Student: The target is PTS sugar transporter subunit IIA from a Spirochaetales bacterium. Its sequence is: MTLTDALERDYIKVPLQARTKNAIIEELVEVLIKNRPTYNHEEILSAVLAREVLGSTGLADGVAIPHAKTAAVDKIALVMGITPEPIDFKAQDGKGSQLFFLVLAPEKESSAYIELLASIARATSSSVVRRLMVKAHTPDEVLQLLLD

The starting design is a 91-residue minibinder: QKSSNSKYFRYVRNAKRLLPIVTDPEDIVELLRMVIESDEEEDEEDKFSEEDYDFLERVIEIYANKYKDTNPEVAEELKELLEELRRKRRQ

Predicted complex (target, then binder):
Amino acid sequence: MTLTDALERDYIKVPLQARTKNAIIEELVEVLIKNRPTYNHEEILSAVLAREVLGSTGLADGVAIPHAKTAAVDKIALVMGITPEPIDFKAQDGKGSQLFFLVLAPEKESSAYIELLASIARATSSSVVRRLMVKAHTPDEVLQLLLD
Amino acid sequence: QKSSNSKYFRYVRNAKRLLPIVTDPEDIVELLRMVIESDEEEDEEDKFSEEDYDFLERVIEIYANKYKDTNPEVAEELKELLEELRRKRRQ
Repeated sequence: MTLTDALERDYIKVPLQARTKNAIIEELVEVLIKNRPTYNHEEILSAVLAREVLGSTGLADGVAIPHAKTAAVDKIALVMGITPEPIDFKAQDGKGSQLFFLVLAPEKESSAYIELLASIARATSSSVVRRLMVKAHTPDEVLQLLLD
Repeated sequence: QKSSNSKYFRYVRNAKRLLPIVTDPEDIVELLRMVIESDEEEDEEDKFSEEDYDFLERVIEIYANKYKDTNPEVAEELKELLEELRRKRRQ
């Protein structure tokens, strides 16, 4: 499963309203629950926050991938969001994050999950793409930049 | 926009970015396998550098040692990947 396979317009929120790490994670989970309303909100939020406590999921270069493997989902889910300004996500390069990819997978999923993470990392490796994305105002603009 | 240079990105750069956030032993094996196998179908000029080989061999050795007692099947898979990587390096 690649970023192109996983990314859907209704799972993109631009701009995110939250301005703190945990509030961003909660806002992204809300987008997921809106689109998959049978999923347990507290179970999913707890899984992502518990994973984040073990160590930051701030990737570098303004990108973060909050994620968890949990029995609360029956298939891989991807939510994307963009903040107007950098947020301290405790990224490994010490820089603020603006591009957020929430990834959830079933506990025993490995191959498709890792492929998706690698696809996100590759798609966001271009500084030109990242600069254009932080200026995006709509989900359609994001899709055009990532899938085009 | 995706650049026409996307075929020149190597999974080694992705491994460097992703390994710090991937914690499940089976996921680490899958990430490293995907990286090592990624250049088989692509451009013949898109090969790992000597620095790439050094990084990958070192990372595989570190994780194989980390899991040798707690996840011996994972450690064995990592040893097999290391041998595959060394064969590729000698070509």

Where does it sit on the target?

Tutor: It lies along the target helix from S110 to R122 and reaches a neighbouring patch that includes R51, T57, L59, H67 and K69. The binder's second helix contributes N14, R17, L18, P20 and I21, and its third contributes D27, E30, L31 and M34. All structures and outcomes here are computed predictions, with no laboratory measurement behind them.

Student: Is binding up, down or flat after D27N and E30Q?

Tutor: Down, in the prediction. Binder D27 forms a salt bridge with target K69 and a hydrogen bond with S110, while binder E30 hydrogen-bonds to target S111. The neutral amides still touch the target helix but lose all three links, which probably explains the drop. The starting design remains the reference, meaning the best so far, on which each candidate is built.

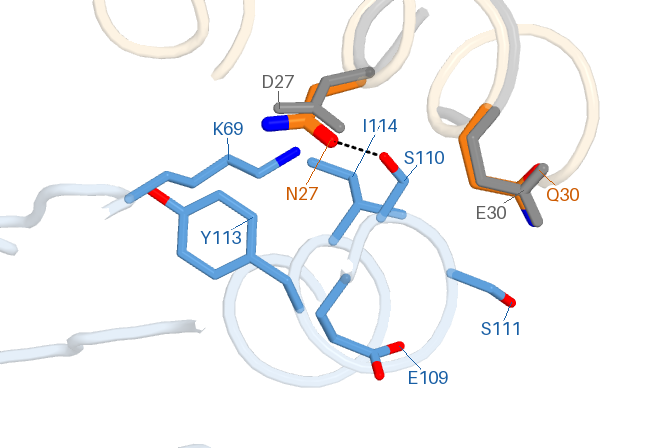
D27N and E30Q near target K69, S110 and S111, with old side chains gray, new ones orange and target residues blue. The close-ups each come from a single predicted structure, whose polar contacts are dashed; only those that persist from model to model count as bonds in the text.

Student: Is the candidate with R17K and N71D a worse binder than the reference?

Tutor: No, it is predicted to bind about the same. Lysine keeps arginine's contact with target L59 but loses its hydrogen bond to the A121 backbone, suggesting that bond matters little. Binder L18 also loses touch with A121, and binder loop position 71 has no steady target contact either way. Neither mutation is kept.

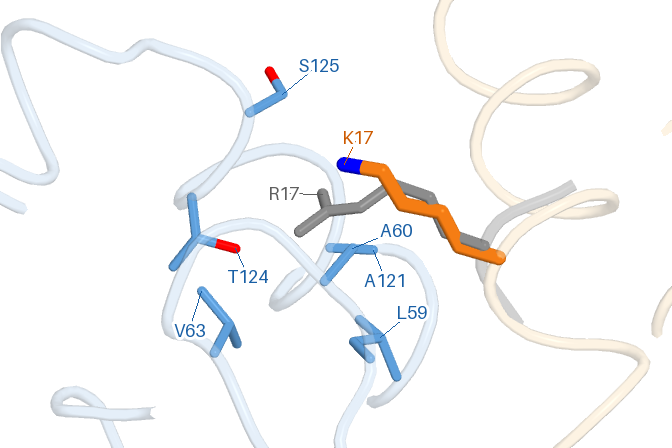
R17K beside target L59 and A121.

Student: Can I order N14W with D27H without worrying about losing binding?

Tutor: No, predicted binding drops sharply, and the binder cannot be placed reliably. In the reference, binder N14 sits against target A121 and R122 and hydrogen-bonds to the A118 backbone. Tryptophan may be too bulky there, while histidine removes the negative charge facing target K69.

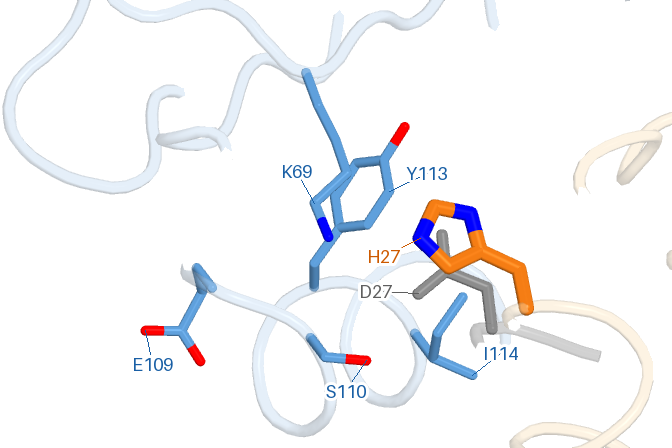
D27H near target K69, S110 and Y113.

Student: Do R17I and D27Q make this a weaker binder?

Tutor: Yes, much weaker as modelled, with no trustworthy pose from which to read new contacts. Glutamine is neutral and longer than aspartate, so it may fit poorly between target K69 and S110. Its effect cannot be separated from that of R17I.

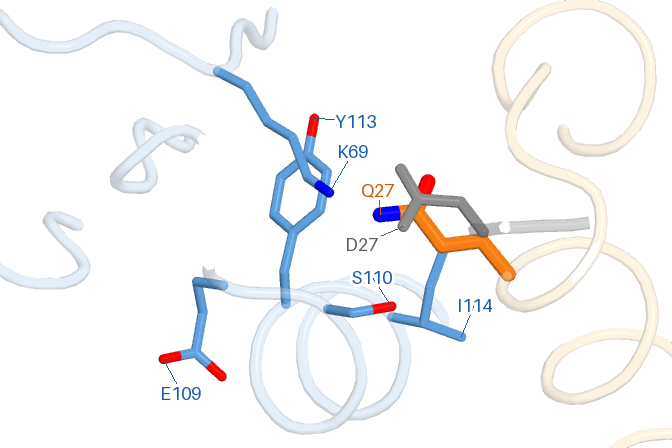
D27Q beside target K69, S110 and I114.

Student: Up, down or flat with R17Q, I21L and D27V?

Tutor: Far down, by prediction, and the binding arrangement becomes uncertain. Valine cannot reproduce the polar links of binder D27. Binder I21 normally nestles against target T57, L59 and H67, where leucine's different branching might fit less well, but no single mutation can be blamed.

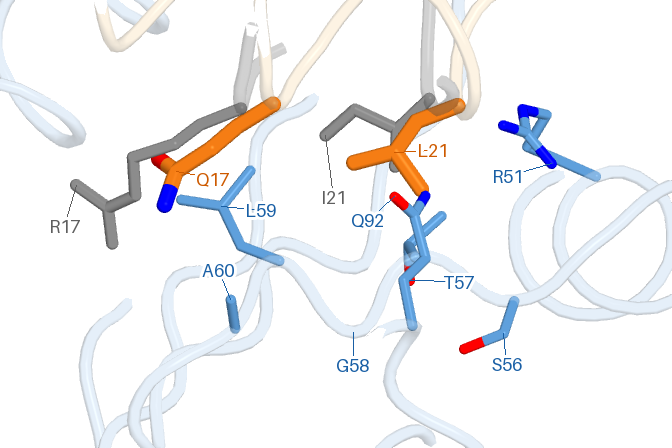
I21L and R17Q, laid onto the earlier design's pose, near target R51, T57 and L59.

Student: Does the candidate with N14V and P20S bind worse than the reference?

Tutor: No, it is predicted to bind better. Binder V14 gives up asparagine's hydrogen bond and rests against target A118 and R122. Binder P20 leaned on target Q92, whereas serine only grazes S56, L59 and Q92. A compact nonpolar side chain plausibly suits the surface around A118, though either mutation could be responsible. Both enter the new reference.

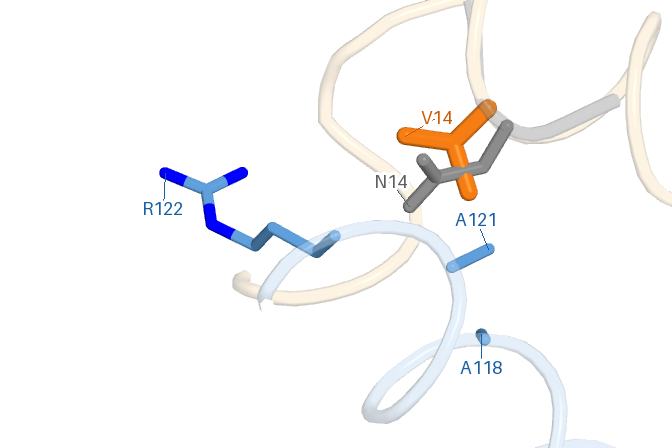
N14V against target A118, A121 and R122.

Student: Could I order R17I with D27N and expect to keep binding?

Tutor: No, binding is expected to drop. Binder I17 still touches target L59 but cannot hydrogen-bond to A121. Binder N27 makes a hydrogen bond to target K69 in place of the salt bridge and loses the bond to S110. A neutral partner for K69 seems a poor substitute for a charged one.

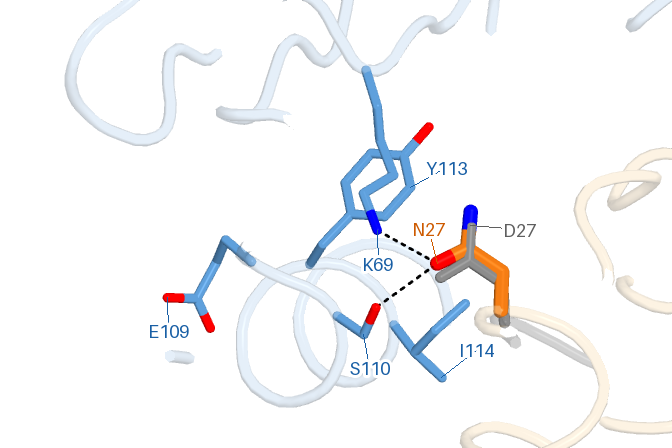
D27N facing target K69 and S110.

Student: Do D27Y and M34D weaken the binder?

Tutor: Yes, greatly in the prediction, which finds no dependable pose. Tyrosine replaces the small acid beside target K69 with a large ring. M34D puts a charge where methionine touched the hydrophobic target I114. Either could be costly.

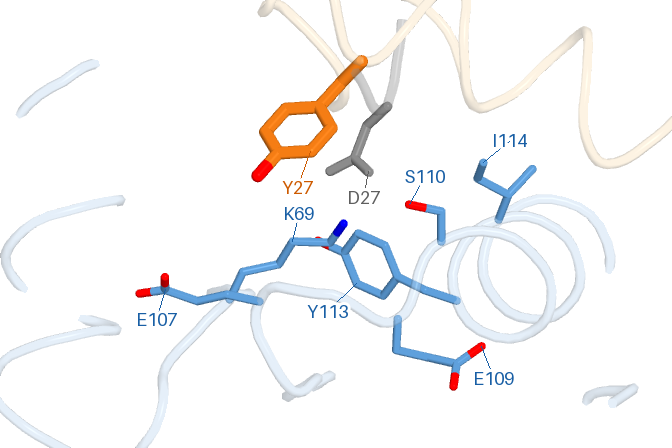
D27Y near target K69, E109 and Y113.

Student: Which way does binding go with Y8I, R13G and E30M?

Tutor: Up, as computed. In the binder's first helix, Y8 had no steady target contact, but I8 reaches target A118 and S119. Binder M30 trades glutamate's hydrogen bond for packing across target S110, S111 and I114. Binder position 13 stays out of contact. Broader nonpolar coverage of the target helix is a plausible reason, and all three mutations carry forward.

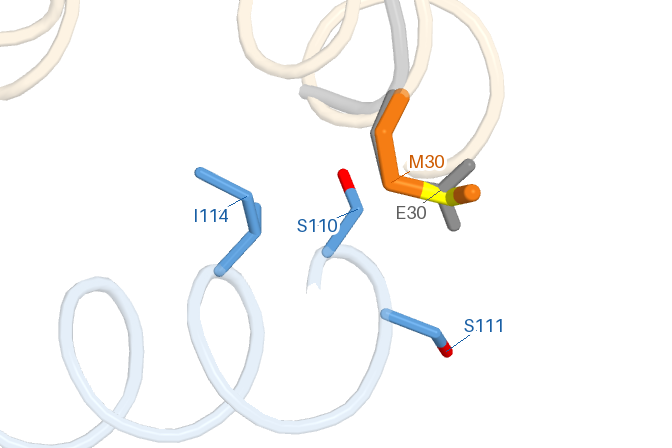
E30M beside target S110, S111 and I114.

Student: Is it a worse binder after I8Q, F9I and I21S?

Tutor: Yes, predicted binding is worse, and the pose shifts. Binder S21 retains the backbone hydrogen bonds to target R51 and H67 but loses isoleucine's packing against T57, L59, I65 and H67. Binder F9 had covered target I114, E115 and A118; now binder positions 8 and 9 lie toward target R122 and S125. New hydrogen bonds form there, apparently without making up for the lost packing.

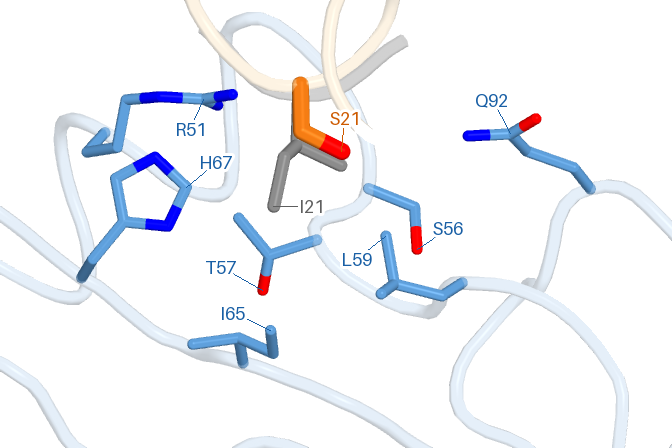
I21S among target T57, L59, I65 and H67.

Student: Can I order N5I, R17D and L31D without risking binding?

Tutor: No, expect a large loss, with no reliable placement of the binder. In the reference, binder N5 hydrogen-bonds to target E115, which isoleucine's side chain cannot do. Binder R17 and L31 touch target L59 and I114 respectively, and aspartate is probably unwelcome against those hydrophobic residues.

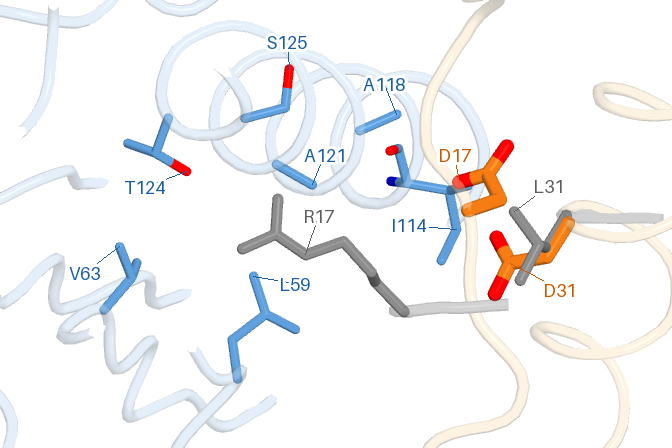
R17D and L31D, laid onto the earlier design's pose, near target L59, I114 and A121.

Student: Would I8L, R10F and L18F make binding weaker?

Tutor: Yes, far weaker by prediction, leaving the new contacts unknown. Binder L18 fits against target L117, A118 and A121, where a rigid aromatic ring may lack room. Binder R10 has no steady target contact, but I8 does, so L18F is not the only suspect.

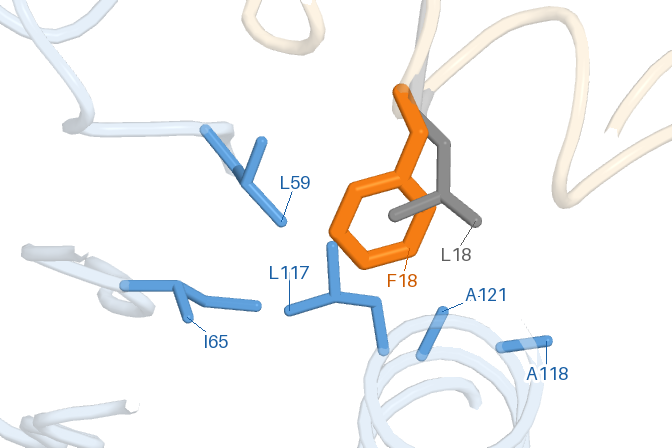
L18F near target L117, A118 and A121.

Student: Up, down or flat for Q1N with V14F?

Tutor: Steeply down in the model. The binder's first residue makes no steady contact in either form, which points toward V14F. Valine sat on target A118 and R122; phenylalanine leaves A118 and lies against A121, R122 and S125. The ring seems too large to settle where valine does.

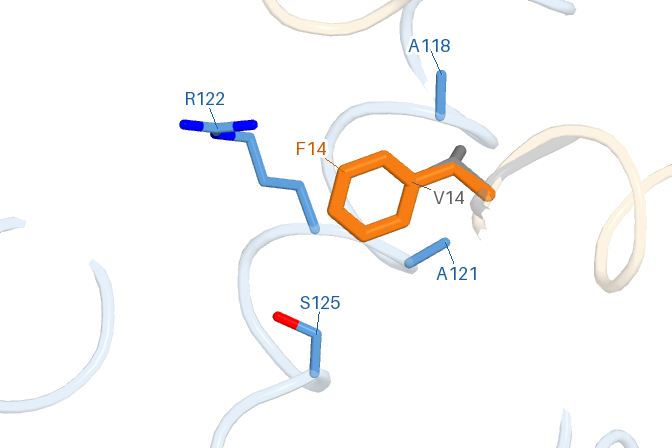
V14F beside target A118, A121, R122 and S125.

Student: Is the candidate with F9Y, I21A and E26S worse than the reference?

Tutor: Yes, its predicted binding is far worse. Binder A21, like serine earlier, keeps the backbone hydrogen bonds but loses the side-chain packing. Binder Y9 loses phenylalanine's contacts, and S26 loses a faint touch on target S110. Binder I8, V22 and D27 also shed contacts, so the loosening appears to spread beyond the mutated positions.

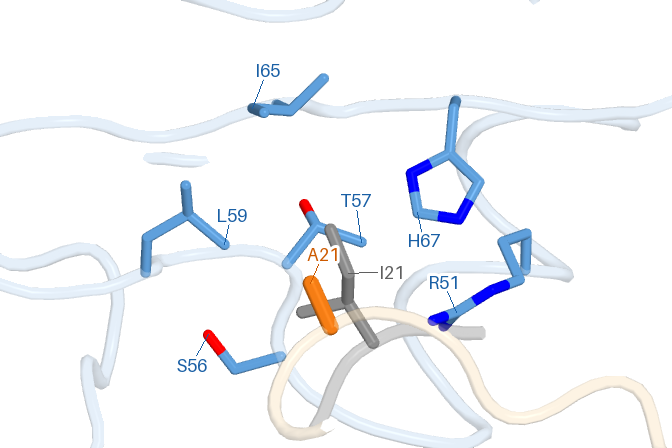
I21A among target R51, T57, L59, I65 and H67.

Student: Could I order K2I with L18F and count on binding holding up?

Tutor: No, a large drop is predicted, again without a credible pose. Binder K2 has no steady contact with the target. Since both candidates containing L18F fare so poorly, crowding around target L117, A118 and A121 becomes a likelier explanation, although L18F never appears alone.

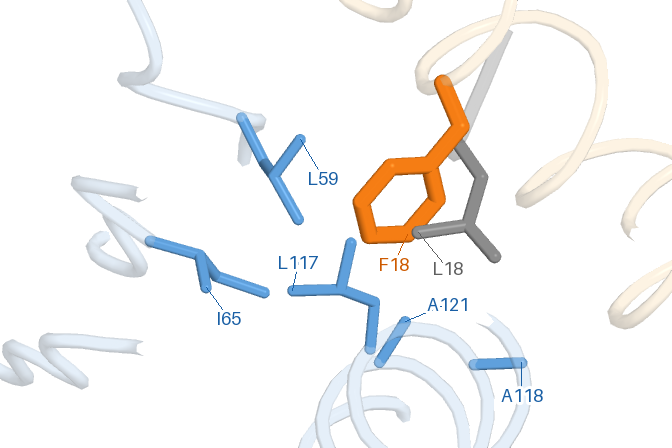
L18F with target L59, I65, L117 and A121.

Student: Do A15I and R17A make a weaker binder?

Tutor: No, a stronger one in the prediction. Binder A17 still touches target L59, without arginine's hydrogen bond, and binder position 15 has no steady target contact before or after. Elsewhere, binder Y11 gains a hydrogen bond to target R122 and binder V14 reaches target A121, while binder F9 and L18 lose contact with target E115 and A121 respectively. The binder may settle a little differently, but the contacts give no clear cause. Both mutations join the reference.

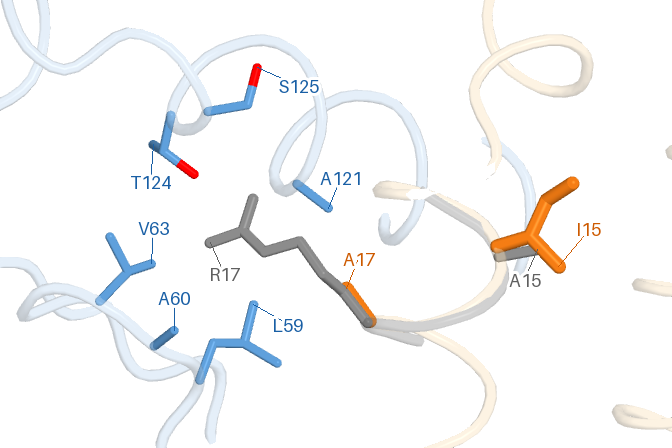
R17A and A15I, with target L59, A60 and A121.

Student: Is binding up, down or flat after S4E and Y63D?

Tutor: About flat, as predicted. These positions, in the binder's first and fourth helices, make no steady target contact before or after, which fits the lack of change. The reference stays as it is.

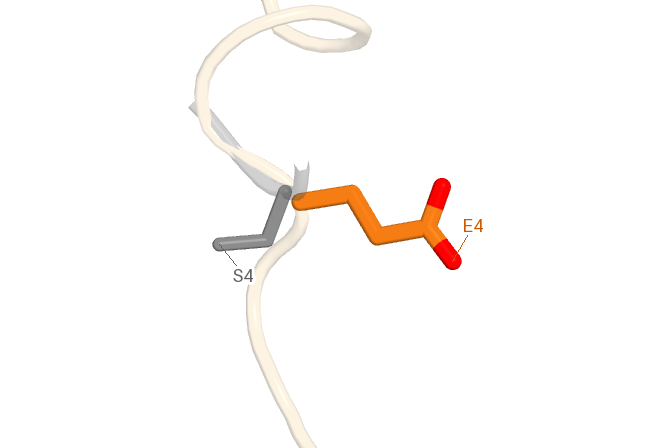
S4E on the binder, with no target residue close enough to be drawn.

Student: Which design is best overall?

Tutor: The one carrying Y8I, R13G, N14V, A15I, R17A, P20S and E30M. It is predicted to bind far better than the start, and its interface is modelled with confidence. Its sequence is: QKSSNSKIFRYVGVIKALLSIVTDPEDIVMLLRMVIESDEEEDEEDKFSEEDYDFLERVIEIYANKYKDTNPEVAEELKELLEELRRKRRQ

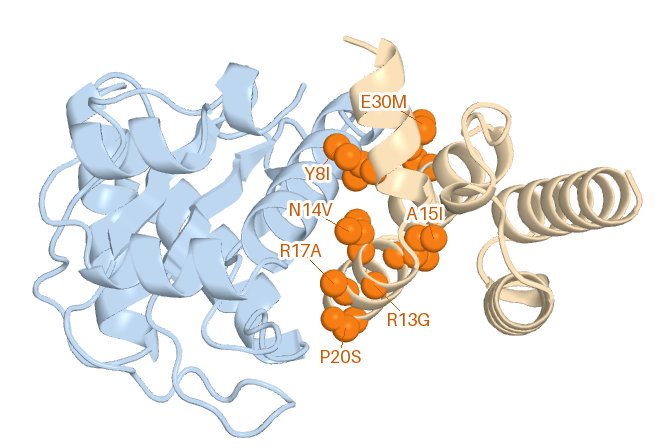
The whole final complex, with the target pale blue, the binder pale orange and side chains that differ from the start as orange spheres.

Student: So what does this target want from a binder?

Tutor: The predictions favor well-fitted nonpolar side chains along the target helix. Binder I8, F9, V14 and L18 gather around target A118, while binder F9, V22, M30, L31 and M34 cover target I114. Binder I21 fills the patch formed by target T57, L59, I65 and H67, with its backbone bonded to R51 and H67. At binder position 17, alanine is enough to touch target L59.

They also favor aspartate at binder position 27, paired with target K69 and S110. Every candidate replacing it fares worse, though each carries other mutations too. With the same caution, the predictions argue against aromatic rings at binder positions 14 and 18, small side chains at 21, and acids at 31 and 34.